A tyrosine sits amid the helices that form this site on a TIGR02444 family protein from Aquisalimonas, with small hydrophobic side chains beside it and charged ones farther out. The starting binder was a 64-residue minibinder with two helices facing it. All structures and binding effects here came from modelling and evaluating interfaces, and none was measured.

Target: MPAIVDSESAWQGMVELYALPGMTEVCLRLQDRYGVSVSTLLTLVWSARAGHGPLTVAAAAAVAPDAERLERDVLRPYRHARNGLRGLARQDEAAADLRRDLLTRELALERFVQQRVVHLLRPDDARDAPGDAGRDCRATVARYLAAIPVQDSPELRADLRQFFLALGDTAPDRAVSEVVGGESVP

Starting binder: NEDEDEESEEDEMADMMLDMLKSLLPELEKRLKEAEESGDEEAVKKLKKKIRNVEDAIEFLLQS

Backbone model:
């Protein structure tokens, strides 16, 4: 039976992954250093860990440009503008209220982007047949990273090692080699 | 570019993550109460761990 990806479960699951020990820190680095949409990446990881099967190469090619474009062109500039009120907000109550309102709408934008990802995950042909959840997670990450302009580097590999360690992967060095080292697909 | 741009980007994302995590706590607490009322001891253990993880992540963001 095909699995149905529920958007509320996906949102809560993604936020729970942010809360894993070490995950908040490594996600900040992934976003800061490489511009990765980490909310999108964690949504895809959540889906694989829930047993839905790995994202197909075709689905990753559809999801990644849309999510990364919205991160680059909408979310990041929006956050920058909101942060521009920080200093004034410390001494002006109206500015503080506006900054709080902007943060609320920012969460709505994050949710909008995630809902687009979930929509693309729902069709049965967006995922391959499920196997081992850990292997499916690695395959999903590999296919997503292949669809975005991130360069292999010792720094990226170290950050990805911490990412997989936070996820509880039993062989993080092998996971890193598989996701940036090429086409190690079963 | 200046220190402001680099620190601001991490601070910007950290503020958003903090709000996300805080919004999850009431939902987890509701699910914990339901699991306790139903006597589902395994669910109670899992939900308590999730709540602790969220609380620890919030604390990390507030301290950094």
């Amino acid at each position: 039976m095909p699995a149905i990806v529920d958007s509320e479960s996906a949102w809560q699951g993604m936020v729970e992954l942010y809360a894993l020990p070490g995950m908040t820190e490594v996600c900040l680095r992934l976003q800061d250093r490489y511009g990765v949409s980490v909310s999108t990446l964690l949504t895809l990881v959540w889906s694989a860990r829930a047993g839905h099967g790995p994202l197909t190469v075709a689905a990753a090619a559809a999801v990644a440009p849309d999510a990364e474009r919205l991160e680059r062109d909408v979310l990041r500039p929006y956050r920058h503008a909101r942060n521009g009120l920080r200093g004034l907000a410390r001494q002006d109550e109206a500015a503080a209220d506006l900054r709080r309102d902007l943060l609320t709408r920012e969460l709505a934008l994050e949710r909008f982007v995630q809902q687009r990802v979930v929509h693309l995950l729902r069709p049965d042909d967006a995922r391959d047949a499920p196997g081992d959840a850990g292997r499916d997670c690695r395959a999903t990450v590999a296919r997503y990273l292949a669809a975005i302009p991130v360069q292999d580097s010792p720094e990226l590999r170290a950050d990805l090692r911490q990412f997989f360690l936070a996820l509880g992967d039993t062989a993080p060095d092998r996971a890193v080699s598989e996701v940036v080292g090429g086409e190690s697909v079963p | 570019n200046e220190d402001e741009d680099e620190e601001s980007e991490e601070d910007e994302m950290a503020d958003m993550m903090l709000d996300m995590l805080k919004s999850l706590l009431p939902e987890l607490e509701k699910r914990l109460k339901e699991a306790e009322e139903s006597g589902d001891e395994e669910a109670v253990k899992k939900l308590k761990k999730k709540i602790r993880n969220v609380e620890d992540a919030i604390e990390f963001l507030l301290q950094s």

Mutations always refer to the binder, and each round was compared with the baseline, the best design up to then.

Round 1 combined E6D, E9A, M20L and F60L. On the target, the original residues respectively lay near Asp32, bonded to Gln31 and Arg76, nestled among Trp11, Met14, Val15, Tyr18 and Glu110, and touched Glu25. The set was predicted to bind worse. Ala9 gave up the polar bonds, and Leu20 traded the target's Met14 and Glu110 for Leu107, perhaps fitting less well than flexible methionine.

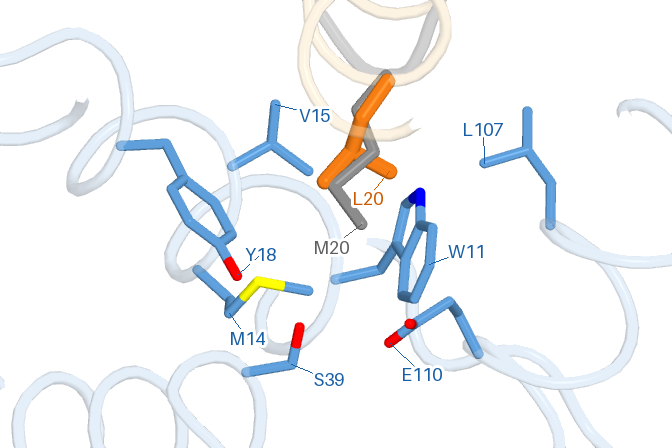
M20L beside target Trp11, Met14, Val15 and Tyr18, with the old side chain gray, the new one orange and target residues blue. These views use one predicted model apiece and draw its polar contacts as dashes; a bond that most other predictions lack is treated as absent in the text.

Round 2 brought E10I, M16P, R31E and F60S, at positions that had met target Asp32, the Glu106/Leu107/Glu110 patch, Glu16 and Glu25, respectively. A large loss was predicted. Pro16 shifted toward target Arg82 and Leu103, Glu31 lost the salt bridge, and Ile10 and Ser60 made no lasting contact. Proline lacks a backbone NH and may also have distorted the first helix.

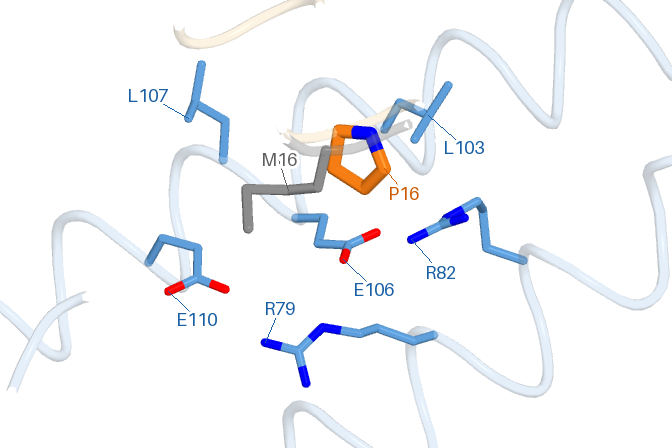
M16P with target Arg82, Leu103, Glu106, Leu107 and Glu110.

In round 3, E10A removed an acid next to target Asp32, and L24Q replaced a leucine lying across target Gln12, Val15 and Glu16. Predicted binding was essentially unchanged. Ala10 still touched Asp32, while Gln24 kept only Val15. Relief of charge repulsion may have offset the lost packing.

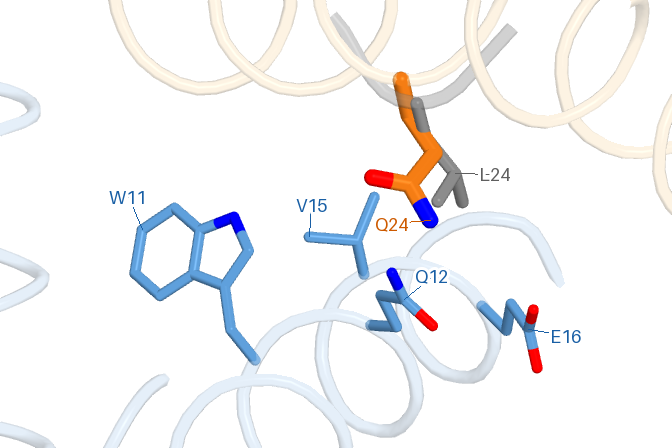
L24Q with target Gln12, Val15 and Glu16.

Round 4 tried E6K, E9H, M16I and A57K. The two glutamates had flanked target Asp32, the methionine had covered the Leu107 patch, and the alanine had rested against Ala19. This was computed to be strongly unfavorable. Lys57 gained a salt bridge to target Glu25, but Lys6 approached Arg33, His9 lost the polar bonds, and Ile16 missed Glu110. A shorter, β-branched side chain probably suited that patch poorly.

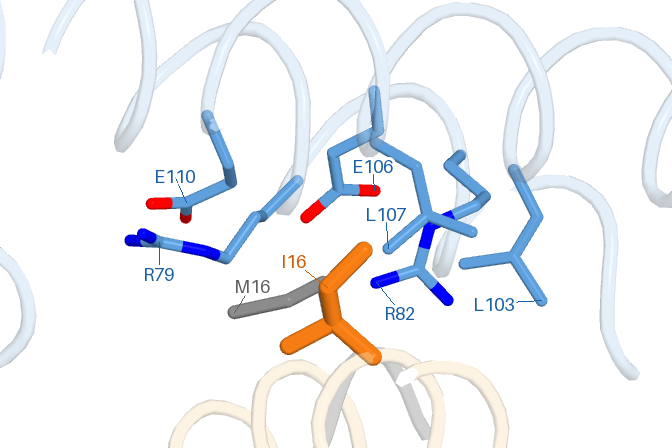
M16I with target Glu106, Leu107 and Glu110.

Round 5 made E12D, D19E, L24K and E27R. The binder's Glu12 had engaged target Arg79, His80, Arg82 and Asn83, its Asp19 had touched Leu103, and its Leu24 and Glu27 had shared Gln12. The mutations were predicted to destabilize the complex. Lys24 hydrogen-bonded to target Gln12 and Arg27 paired with Glu8, but Asp12 and Glu19 only grazed the target. Aspartate was plausibly too short to maintain the network at position 12.

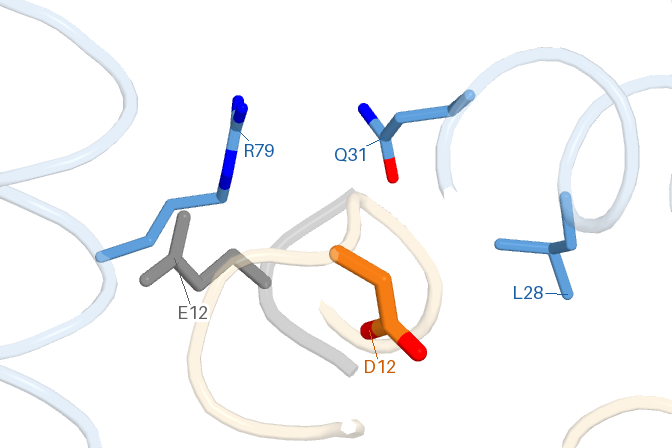
E12D with target Leu28, Gln31 and Arg79, the old binder laid onto the new pose.

Round 6 introduced D11V, M17H, D19Y and V54M, whose predecessors had contacted target Arg86, the Tyr18/Cys27/Leu28 cluster, Leu103 and Ala19, in that order. Neither gain nor loss was predicted. His17 hydrogen-bonded to target Tyr18, Tyr19 reached Thr104, and Met54 spread onto Val15 and Glu16. Losing the Arg86 salt bridge and some packing may have cancelled these additions.

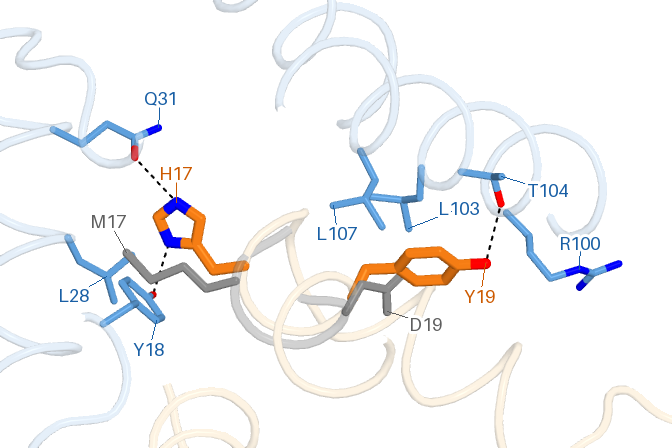
M17H and D19Y with target Tyr18, Leu28, Leu103 and Thr104.

Round 7 paired F60M and L61P near the end of the second helix, where the phenylalanine had leaned on target Glu25 and the leucine had brushed Leu28. The pair was predicted to bind much worse. Met60 scarcely reached Glu25, and Pro61 had no stable partner. Either the missing ring or a disrupted helical turn could have been responsible.

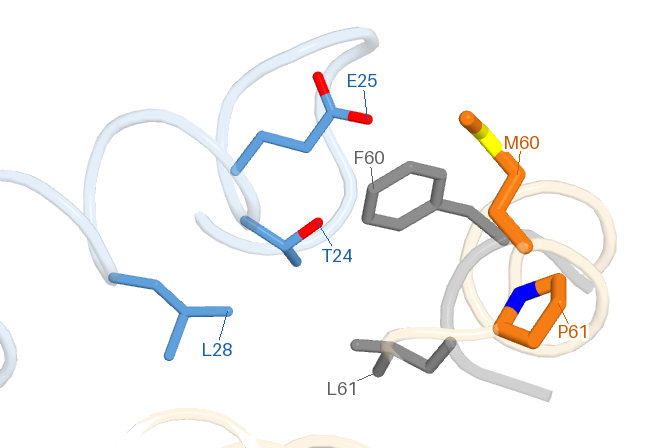
F60M and L61P with target Thr24, Glu25 and Leu28.

Round 8 changed neighboring methionines with M16F and M17R, the former from the target's Leu107 patch and the latter from beside its Tyr18, Cys27 and Leu28. The computed effect was neutral. Phe16 kept the same partners, and Arg17 lay against target Tyr18 and Val38 while hydrogen-bonding to Gln31 and Ser39. Salt bridges to target Arg76 and Arg86 disappeared elsewhere, possibly balancing the new bonds.

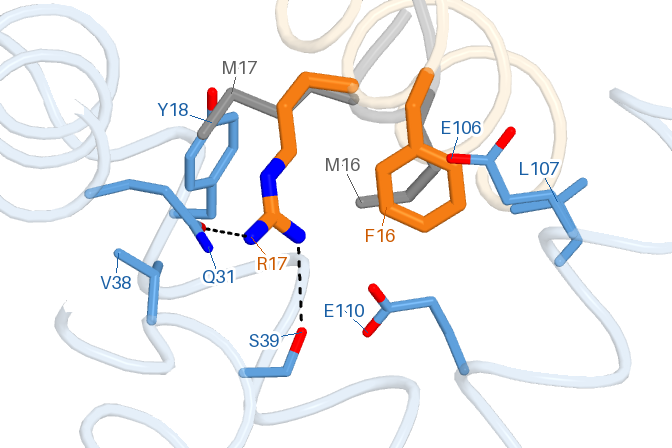
M16F and M17R with target Tyr18, Gln31, Ser39 and Leu107.

Round 9 applied L28V, at a leucine that had skimmed target Glu16, and A57E, at the alanine facing target Ala19. The result was a predicted loss. Glu57 hydrogen-bonded to target Gly22 and Thr24, but the binder's Asn53 and Val54 both left Ala19. The larger side chain may have propped the second helix away from the surface.

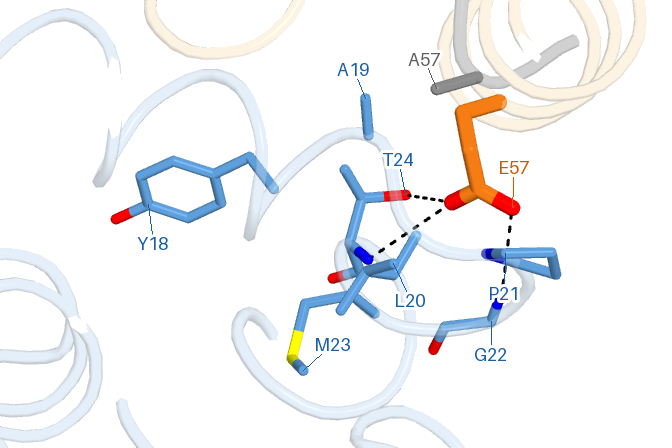
A57E with target Ala19, Leu20, Pro21, Gly22 and Thr24.

Round 10 combined E10H, E27D, K50T and N53F. The old residues had respectively touched target Asp32, touched Gln12, formed a salt bridge with Glu16, and met Ala19 and Pro21. The combination was predicted to destabilize the complex severely. Modelling gave no reliable placement of the binder, so contacts could not explain it, though the removed salt bridge and added bulk at position 53 were possible causes.

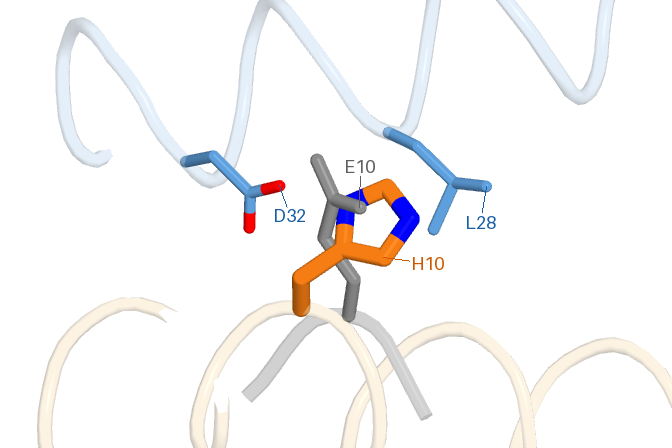
E10H with target Leu28 and Asp32.

Round 11 used M16K and K50E, replacing the methionine on target Leu107 and the lysine paired with target Glu16. Predicted binding was far worse, and the binding geometry was again uncertain. Chemically, the pair would have put a charge on a partly hydrophobic patch and set an acid opposite an acid.

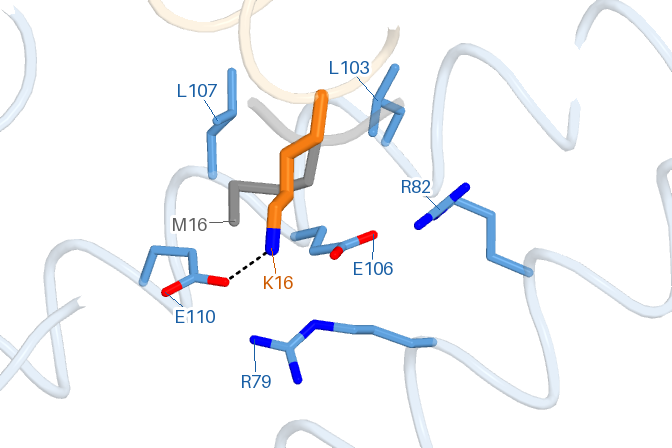
M16K with target Glu106, Leu107 and Glu110.

Round 12 tested E10R, M17R, D19F and F60Y, at positions that had faced target Asp32, the Tyr18 cluster, Leu103 and Glu25, respectively. These were predicted to stabilize the complex, and all four entered the baseline. Phe19 covered target Leu103, Thr104 and Leu107, while Arg17 stayed against Tyr18 and bonded to Gln31 and Glu110. Tyr60 added target Thr24, and Arg10, though making little contact, removed a like-charge pairing. Replacing an acid with a ring over leucines likely helped, but no mutation was isolated.

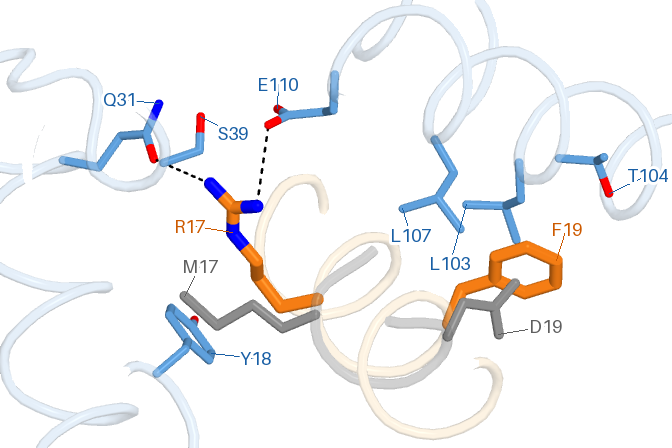
M17R and D19F with target Tyr18, Gln31, Leu103, Thr104, Leu107 and Glu110.

Round 13 made M16F and L24F. In the new baseline, the methionine had touched target Glu106 and Glu110, and the leucine Gln12 and Val15. The pair was computed to be favorable and was carried forward. Phe16 added target Leu107 and Phe24 added Glu16, while Arg17 exchanged its bonds to Gln31 and Glu110 for one to Ser39. Broader coverage by the rings was a likely reason, although M16F had been part of a neutral pair in round 8.

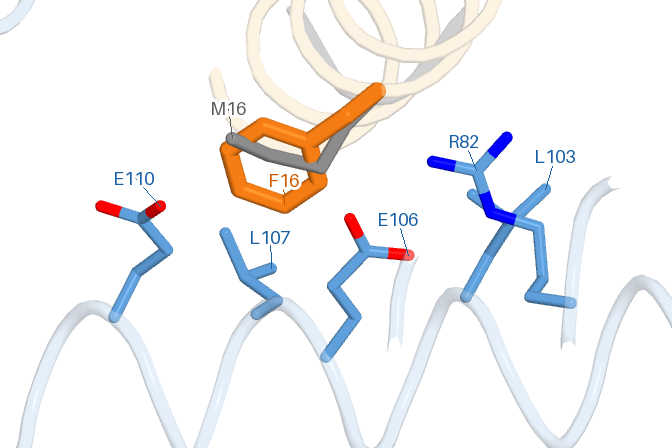
M16F with target Glu106, Leu107 and Glu110.

Round 14 brought M13T, L21W, R31S and K50Y. The methionine had spanned target Leu28, Gln31 and Arg79, the leucine had touched Tyr18, and both basic residues had paired with Glu16. The prediction was a large loss. Trp21 made wider contact, but Thr13 retained only target Leu28, and both salt bridges to Glu16 vanished. Those losses probably outweighed the added aromatic surface.

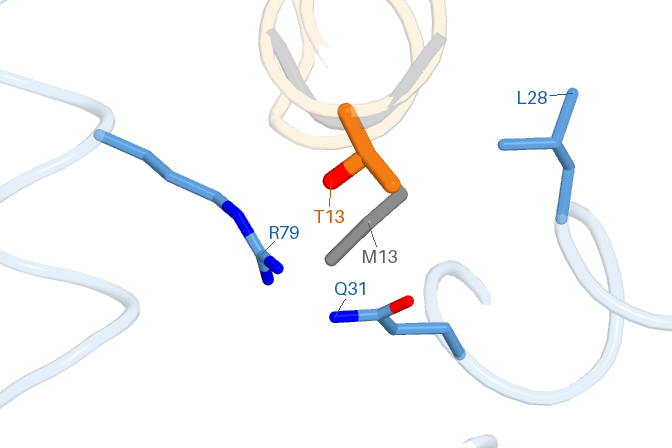
M13T with target Leu28, Gln31 and Arg79.

Round 15 tried F24Y, on the ring covering target Gln12, Val15 and Glu16, and L28I, at the fringe near Glu16. The variant was predicted to bind about equally well, so the baseline stayed. Tyr24 kept those contacts and hydrogen-bonded to Glu16, while Ile28 remained peripheral. The new bond may merely have replaced one with water.

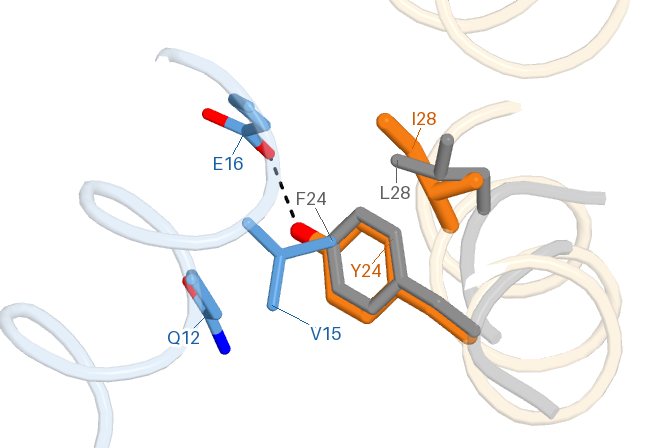
F24Y and L28I with target Gln12, Val15 and Glu16.

Round 16 paired F16W, over the target's Leu107 patch, with Y60N, whose tyrosine had covered target Thr24 and Glu25. This was computed to be highly unfavorable. Trp16 kept the same partners, whereas Asn60 hardly reached Glu25. Losing the ring at position 60 fit the pattern of rounds 1, 2 and 7, though crowding by tryptophan could not be excluded.

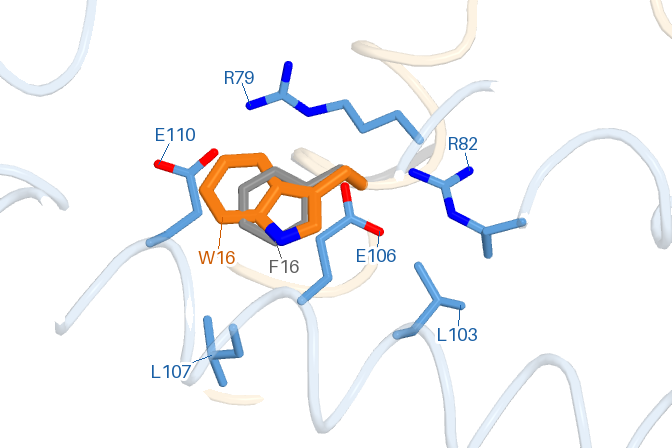
F16W with target Glu106, Leu107 and Glu110.

The best design was the one from round 13, carrying E10R, M16F, M17R, D19F, L24F and F60Y. It was predicted to bind far better than the start, with a confidently modelled interface.

Final binder: NEDEDEESERDEMADFRLFMLKSFLPELEKRLKEAEESGDEEAVKKLKKKIRNVEDAIEYLLQS

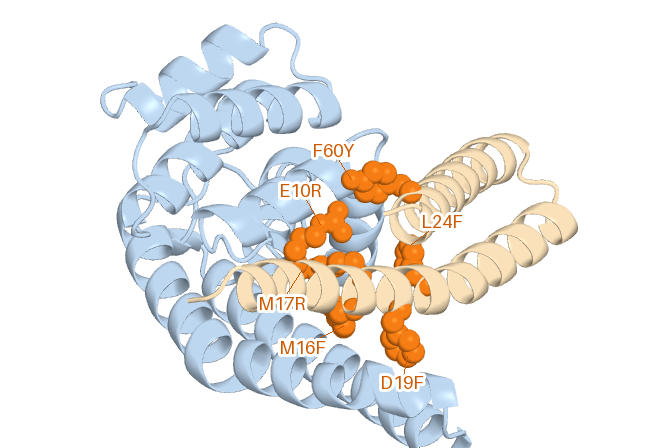
The final complex, with the target pale blue, the binder pale orange and the side chains that differ from the start as orange spheres.

Overall, the predictions favored a hydrophobic face on the binder's first helix. That meant phenylalanines at 16 and 19 over target Leu107, methionine at 20 against Trp11 and Tyr18, and phenylalanine or tyrosine at 24 over Val15. Binder Met13 covered target Leu28, and Arg17 offered a long chain for Tyr18 with a polar tip for Ser39. On the second helix, they favored alanine at 57 and an aromatic ring at 60.

Around that face, the preferred design matched charges, with binder Glu12 and Asp15 toward the target's basic stretch from Arg79 to Arg99, and binder Arg31 and Lys50 toward target Glu16. Since mutations always came in groups, individual assignments remained inferences. The predictions argued against helical prolines, shortening positions 12 or 13, a charged or β-branched residue at 16, a long charged one at 57, and giving up the ring at 60 or the salt bridges to target Glu16.